Nanobody edits against a small heat shock protein domain

The target was an sHSP (small heat shock protein) domain-containing protein from Pseudomonadota, and the binder was a nanobody.

Target sequence: MRYRDPRAWMLAEAVEMLYSADQLQRQFFQIGHVDNAPCWEPPVDMYENEHELGLLIALPGVAPERFQVSLEAQAIVVRGERTFGASLGKGAILRLEIPYGRFERRIGLPDVGYEIADMQFENGCLRLHLEQRI

Starting nanobody: QVQLQESGGGLVQAGGSLRLSCAVSGSISDSFRMDWYRQAPGKQRELVASLRRSGRTRYADSVKGRFTITRDNAKNTVYLQMNSLKPEDTAVYYCHAQLLRGGQIIGDGQYWGQGTQVTVSS

Computed backbone of the complex, before any changes:
């Protein structure tokens, strides 16, 4: 199915390559730099059905007590910190691509007046459902 | 902080009724979701009833038509009215809430009561 449109597939692959290169650059410059100190942005999916707006936010390796969710007039803001190193106590680092340190993502909503109706954190993903108040 | 305290559990014969109460030590109006869960011996905790701030409710299939979740904002209390009780309803029932504090969810934003035992005899 996703292979029926080679242009879309090639664009998705190019986006993946750009994201990977950016992650490696951040890893190499974190020790010597304070400018643009990394505040990485979790990836987000947004979807809508008849009654709800859904958000799925990737927070790999983030403990529930290490993130916060804020509701603004027309945005959800997710902030927190992913700590480095617990899984790396043995052996040499061969590849280090998942970002760590502070993160923040401001997720614009399609309208005002949404309220959080449900929140679940499972499998390293934060799932929010929002309802619009009439 | 926020504390949830259940009451109203006990022993009842099959076909009987009980009403569980959950007193909230903060403002219940800060909650966007209030739930009742139950856990029978040897089983996982399961959602029984859910009430959103909008007033929308959801129920487990096993209790639809028999159980009703409501809230009283003036008393900071959530209720679970349980009618036509069956022996399979025997469990520890837990009150659960999801809240915003100052427009934010702190930590996982979830709060649990201690649980109240409901036992339904045949």
């Amino acid at each position: 199915m996703r292979y029926r449109d080679p242009r879309a597939w090639m664009l998705a692959e190019a986006v993946e390559m750009l994201y990977s290169a950016d992650q490696l650059q951040r890893q190499f410059f974190q020790i010597g730099h304070v400018d643009n100190a990394p505040c990485w942005e979790p990836p987000v999916d947004m979807y809508e059905n008849e009654h709800e707006l859904g958000l799925l936010i990737a927070l790999p390796g983030v403990a529930p007590e290490r993130f916060q969710v804020s509701l603004e007039a027309q945005a959800i803001v997710v902030r927190g910190e992913r700590t480095f190193g617990a899984s790396l106590g043995k052996g040499a680092i061969l590849r280090l691509e998942i970002p760590y340190g502070r993160f923040e993502r401001r997720i614009g909503l399609p309208d005002v007046g949404y309220e959080i109706a449900d929140m679940q954190f499972e499998n390293g993903c934060l799932r929010l459902h929002l309802e619009q108040r009439i | 902080q926020v504390q949830l305290q259940e009451s109203g559990g006990g022993l009842v014969q099959a076909g009987g009724s009980l009403r569980l109460s959950c007193a909230v030590s903060g403002s219940i109006s800060d909650s966007f979701r209030m739930d009742w869960y139950r856990q029978a011996p040897g089983k996982q905790r399961e959602l029984v009833a859910s009430l959103r701030r909008s007033g929308r409710t959801r129920y487990a299939d096993s209790v639809k038509g028999r159980f009703t979740i409501t809230r009283d904002n003036a008393k900071n209390t959530v209720y679970l009215q349980m009618n036509s009780l069956k022996p399979e309803d025997t469990a520890v029932y837990y009150c659960h809430a999801q809240l915003l504090r100052g427009g934010q969810i702190i930590g996982d934003g979830q709060y649990w009561g201690q649980g109240t035992q409901v036992t339904v005899s045949s």

The site lay mostly on target strands, around Phe67 to Leu71 and Glu115 to Gln120, with Glu52, Glu131 and the loop residues Pro64, Glu65 and Arg133 nearby. All structures and binding effects described here were computed, and none was measured in a laboratory. Numbering is sequential along each chain, with no antibody scheme applied. Each mutant was compared with the parent sequence, meaning the best design up to that point. The starting nanobody could not be placed reliably on the target, so its contacts were unknown.

1. R52T replaced the binder's long, positive Arg52 in CDR2 with a short polar residue. Predicted binding was reduced. The mutant had no dependable placement either, so contacts offered no explanation.

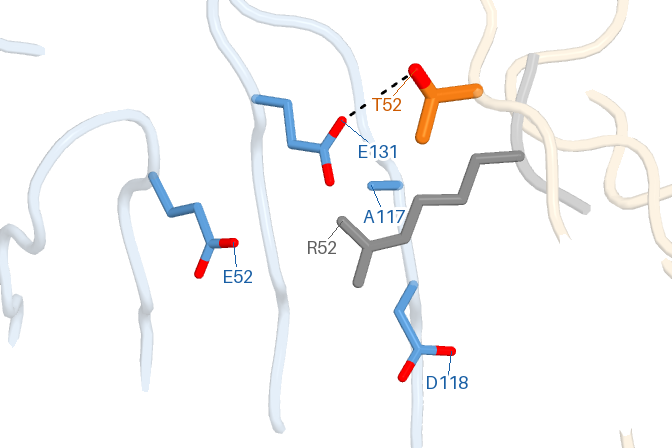
R52T near target Glu52, Asp118 and Glu131, with the old side chain gray, the new one orange and target residues blue. Here and below, any dashes link polar atoms that lie close in one sampled model; the discussion ignores those that don't recur across predictions.

2. S54N lengthened a polar side chain in CDR2, and I105Y put an aromatic ring into CDR3. Neither old residue had known partners. The pair was predicted to be harmful. The binding mode remained uncertain, and the effects of the two edits could not be separated.

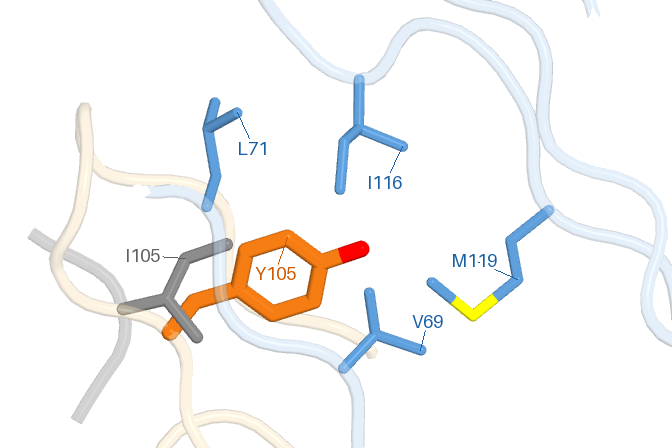
I105Y near target Val69, Leu71, Ile116 and Met119, with the old binder overlaid on the new pose.

3. F32L exchanged the ring of Phe32 in CDR1 for a smaller hydrophobic group and was combined with R52T, both at positions with no established contacts. Predicted binding fell, again without a reliable complex. R52T had been unfavorable alone, so this said little about leucine.

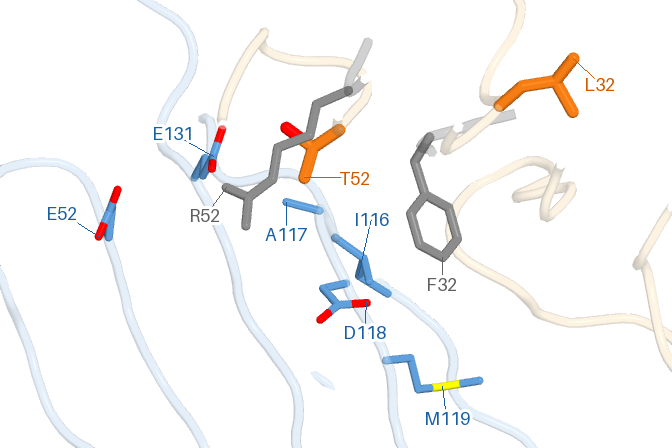
F32L and R52T beside target Glu52, Ile116 to Met119 and Glu131.

4. F32G removed the CDR1 ring entirely, while G103Y added one to CDR3, where the glycine's partners were also unknown. Together they were predicted to be harmful. Both edits would alter loop flexibility, but no trustworthy structure emerged to show whether that mattered.

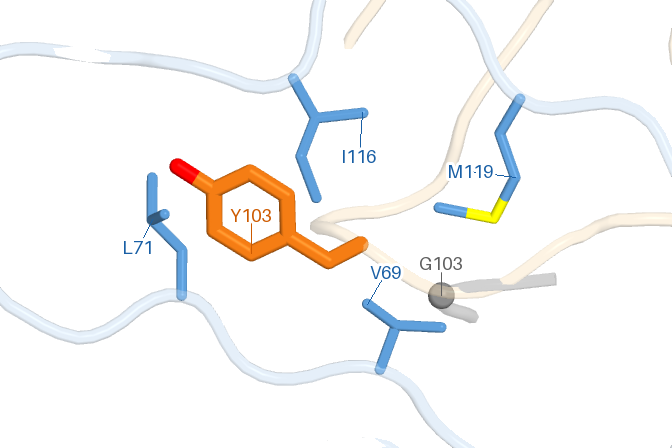
G103Y near target Val69, Leu71, Ile116 and Met119, with the old binder superimposed on the new pose.

5. I106P and G107E changed adjacent CDR3 residues that had no defined contacts. The mutant showed reduced predicted binding and still no settled position. Adding a proline and removing a glycine both restrict a backbone, which may have suited this loop poorly.

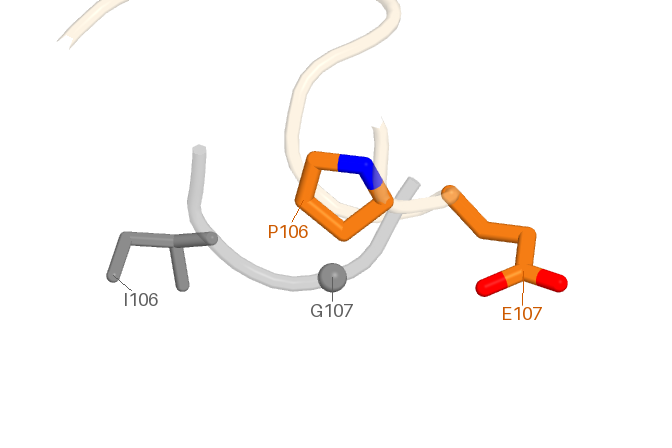
I106P and G107E, with the old binder overlaid on the new pose and no target residue near enough to draw.

6. F32N and R56N put asparagine in place of a CDR1 ring and a CDR2 positive charge, neither with a known partner. Predicted binding was reduced, for reasons the uncertain model could not reveal. The starting nanobody remained the parent sequence.

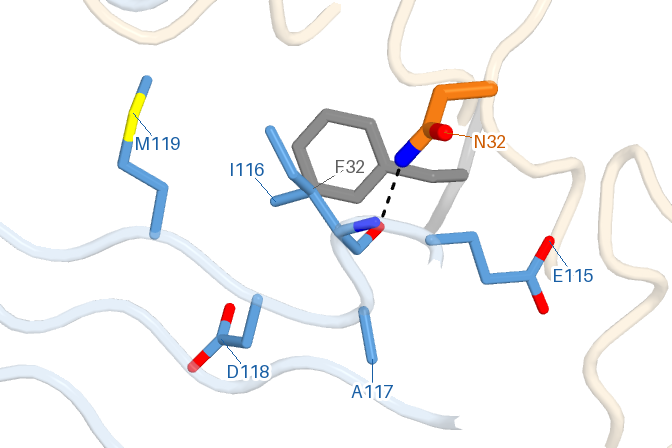
F32N beside target Glu115 to Met119.

7. Q110G removed the side chain of Gln110 in CDR3, whose surroundings in the complex were undefined. Predicted binding was improved, and the nanobody now took a definite position on the target. Gly110 itself made no lasting contact there, so the benefit was probably indirect: glycine may have let CDR3 bend into a suitable shape, or removed an obstruction. Q110G was carried into the parent sequence.

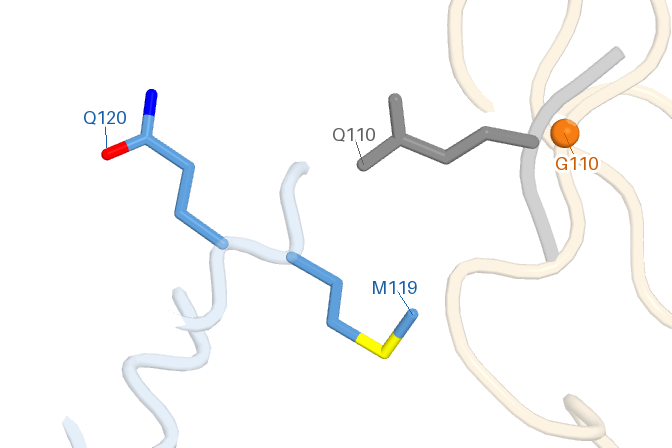
Q110G near target Met119 and Gln120.

8. F32L and R52T were tried together on this new background. Binder Phe32 had rested against the target strand from Ile116 to Met119. Binder Arg52 had formed salt bridges with target Glu52, Asp118 and Glu131 and lain against Ala117. Predicted binding was greatly reduced, and the defined pose was lost. Leucine may have covered the strand less well than a flat ring, and threonine could not form salt bridges, but the share of each edit was unknown.

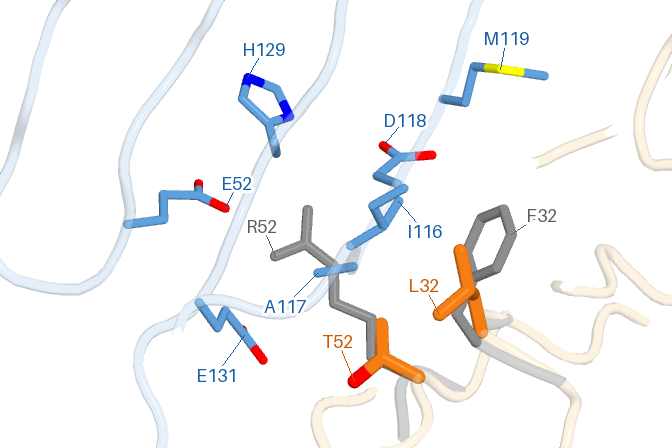
F32L and R52T by target Glu52, Ile116 to Met119 and Glu131, with the mutant overlaid on the earlier pose.

9. R52T was next paired with I105V. Arg52 had held the acidic cluster, while binder Ile105 had made a backbone hydrogen bond with target Val69 and hydrophobic contact with Val69, Ile116 and Met119. The combination was predicted to be very harmful, leaving no credible complex. Valine retains the same backbone groups and most of the bulk, so losing the arginine's charge pairing seemed the likelier cause, though this was not isolated.

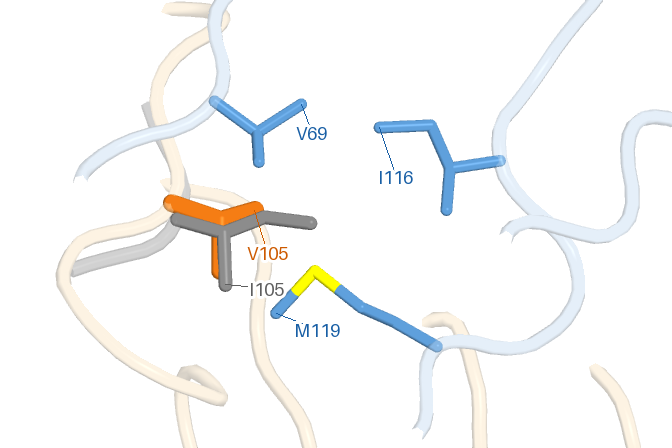
I105V among target Val69, Ile116 and Met119.

10. I105V was combined with I106R. Ile105 had occupied the hydrophobic patch just described, whereas Ile106 had made no consistent target contact. Predicted binding was greatly improved. Val105 kept the backbone bond to target Val69 and touched Met119, and Arg106 hydrogen-bonded to the backbone of target Glu65. Nearby, binder Gln104 gained a hydrogen bond to Ser70, and binder Gly107 and Asp108 gained backbone bonds to Pro64. CDR3 appeared to have settled more fully along the target strand, perhaps helped by a smaller side chain beneath it and a polar one at an exposed position. Neither edit could be credited alone, and both joined the parent sequence.

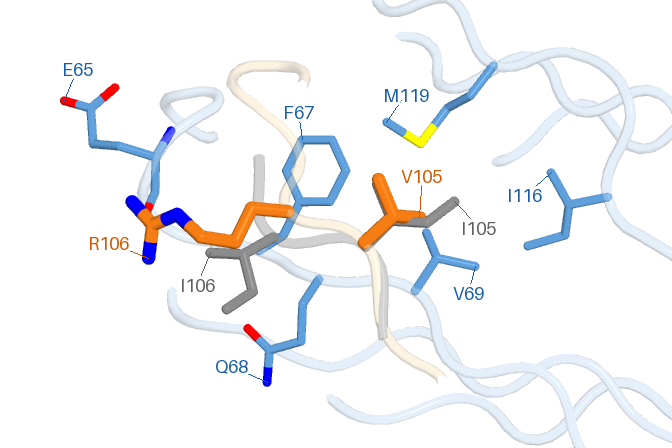
I105V and I106R near target Glu65, Phe67 to Val69, Ile116 and Met119.

11. F32G and R33H both altered CDR1. Phe32 had covered target Ile116 to Met119, and binder Arg33 had lain against Asp118 and formed a salt bridge with it. Predicted binding dropped sharply, and the nanobody could no longer be placed with confidence. Glycine offers no side chain for packing, and histidine is shorter than arginine and mostly neutral, so either edit could have loosened the hold on this strand.

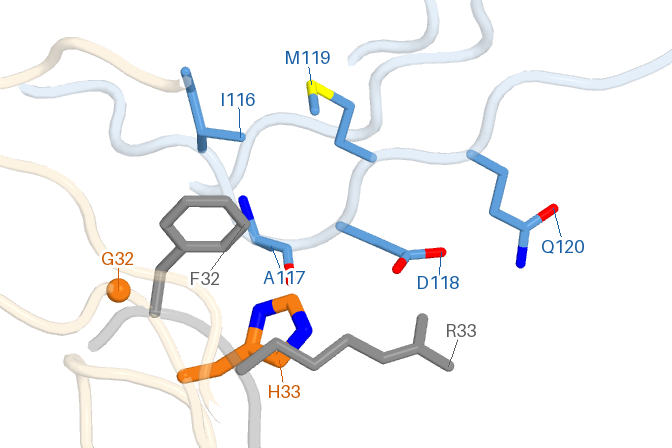
F32G and R33H beside target Ile116 to Gln120.

12. F32V shrank the residue covering that same strand, and S54F replaced binder Ser54, which had hydrogen-bonded to target Glu131. These edits were predicted to be strongly harmful, and no reliable pose remained. Valine probably covered too little surface, while a bulky nonpolar ring at position 54 could not supply the serine's hydrogen bond. Either might have been enough.

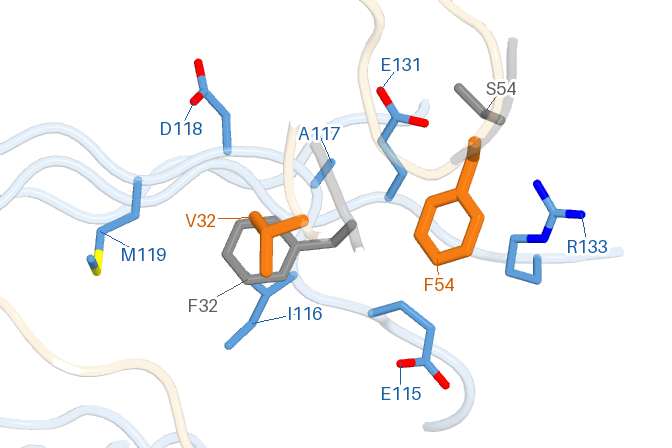
F32V and S54F near target Glu115 to Met119, Glu131 and Arg133.

13. R52T was paired with Q98L in CDR3. In this parent sequence, Arg52 had formed salt bridges with target Glu52 and Glu131 and touched Ala117, and Gln98 had hydrogen-bonded to the backbone of target Met119. Predicted binding was improved. Thr52 sat against Asp118, and Leu98 only grazed Met119. Binder Arg33 lost its packing on Asp118 but took over hydrogen bonding to the Met119 backbone, and binder Leu100 gained contact with Leu71. Against these gains, Arg106 lost its bond to Glu65, and binder Arg53 came close to the like-charged target Arg133. R52T had been unfavorable in every earlier setting, so its effect seemed to depend on context. The more extensive CDR3 pairing, or Q98L, may have made Arg52 dispensable. Both edits were carried forward.

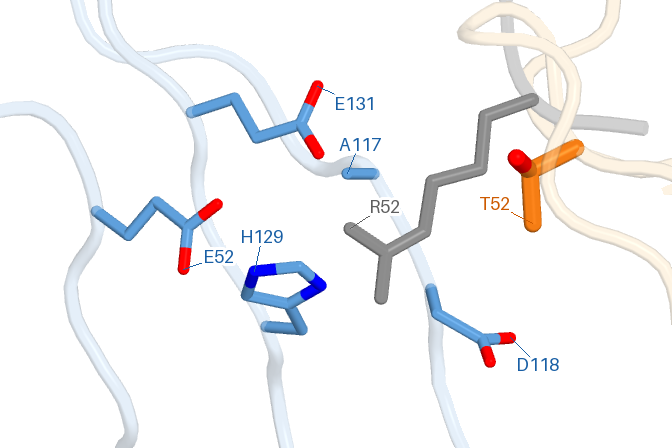
R52T near target Glu52, Ala117, Asp118 and Glu131.

14. F32W enlarged the ring lying on target Ile116 to Met119. G103I added a branched side chain where binder Gly103 had made a backbone hydrogen bond with target Leu71. Predicted binding was much reduced, with no dependable placement. Tryptophan may have been too large, or isoleucine may have disfavored the backbone shape needed at position 103.

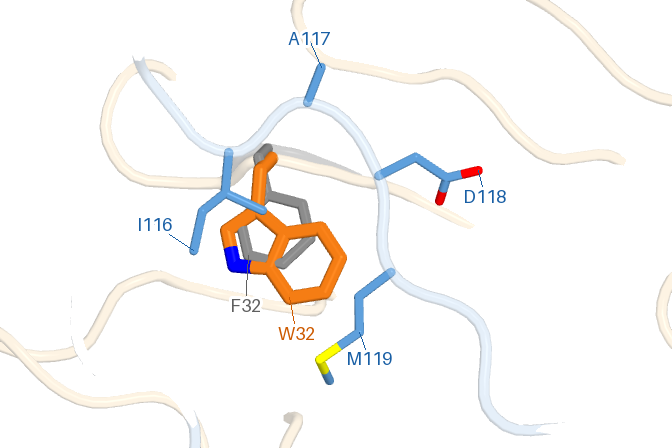
F32W beside target Ile116 to Met119.

15. F32W was combined with the milder G103A, affecting the same strand packing and the same Leu71 bond. This too was predicted to be very harmful, and the pose was again lost. The shared tryptophan was a plausible cause, but even alanine can disrupt a turn that requires glycine, so the two explanations remained unresolved.

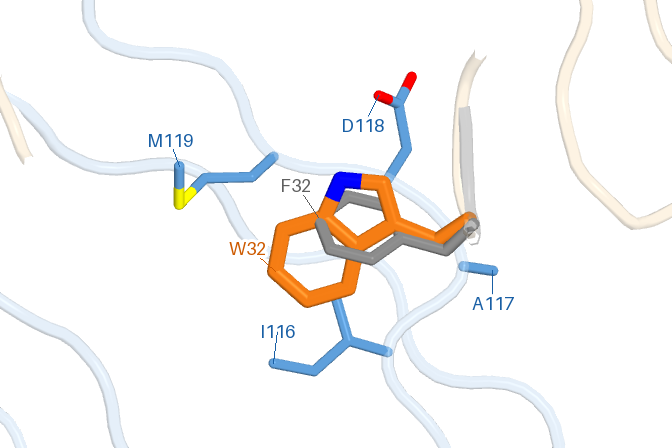
F32W by target Ile116 to Met119, with the mutant superimposed on the earlier pose.

The best design was mutant 13, carrying R52T, Q98L, I105V, I106R and Q110G. Its predicted binding was greatly improved over the start, and its interface was modelled with confidence.

Final sequence: QVQLQESGGGLVQAGGSLRLSCAVSGSISDSFRMDWYRQAPGKQRELVASLTRSGRTRYADSVKGRFTITRDNAKNTVYLQMNSLKPEDTAVYYCHALLLRGGQVRGDGGYWGQGTQVTVSS

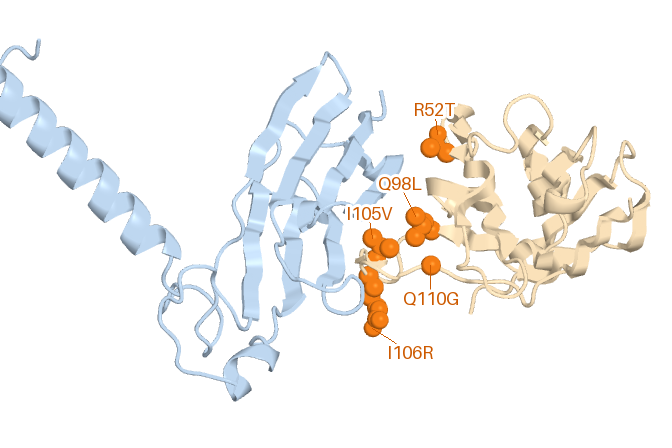
The whole final complex, with the target pale blue, the binder pale orange and side chains that differ from the start as orange spheres.

The predictions favored a CDR3 that paired its backbone with the target: Gly103 with Leu71, Val105 with Val69, Gly107 with Pro64 and Phe67, and Asp108 with Pro64. Aliphatic side chains supported this, with Leu100 on target Leu71 and Ile116, and Val105 on Met119. Glycine at binder position 110, the only edit shown to help by itself, made no steady contact.

On the other target strand, the predictions favored phenylalanine at binder position 32 over Ile116 to Met119. The surrounding acids suited positive or hydrogen-bonding partners: binder Arg33 for Asp118, Arg53 for Glu115, Arg56 for Glu52 and Ser54 for Glu131.

The predictions argued against replacing Phe32 with anything tried, smaller or larger, and against adding a side chain at Gly103, although those edits were never tested singly. They also disfavored removing Arg52 outside the one background that included the edits at 98, 105 and 106. Like charges remained close between binder Arg53 and target Arg133, and between binder Asp108 and target Glu65, and relieving them was not tested.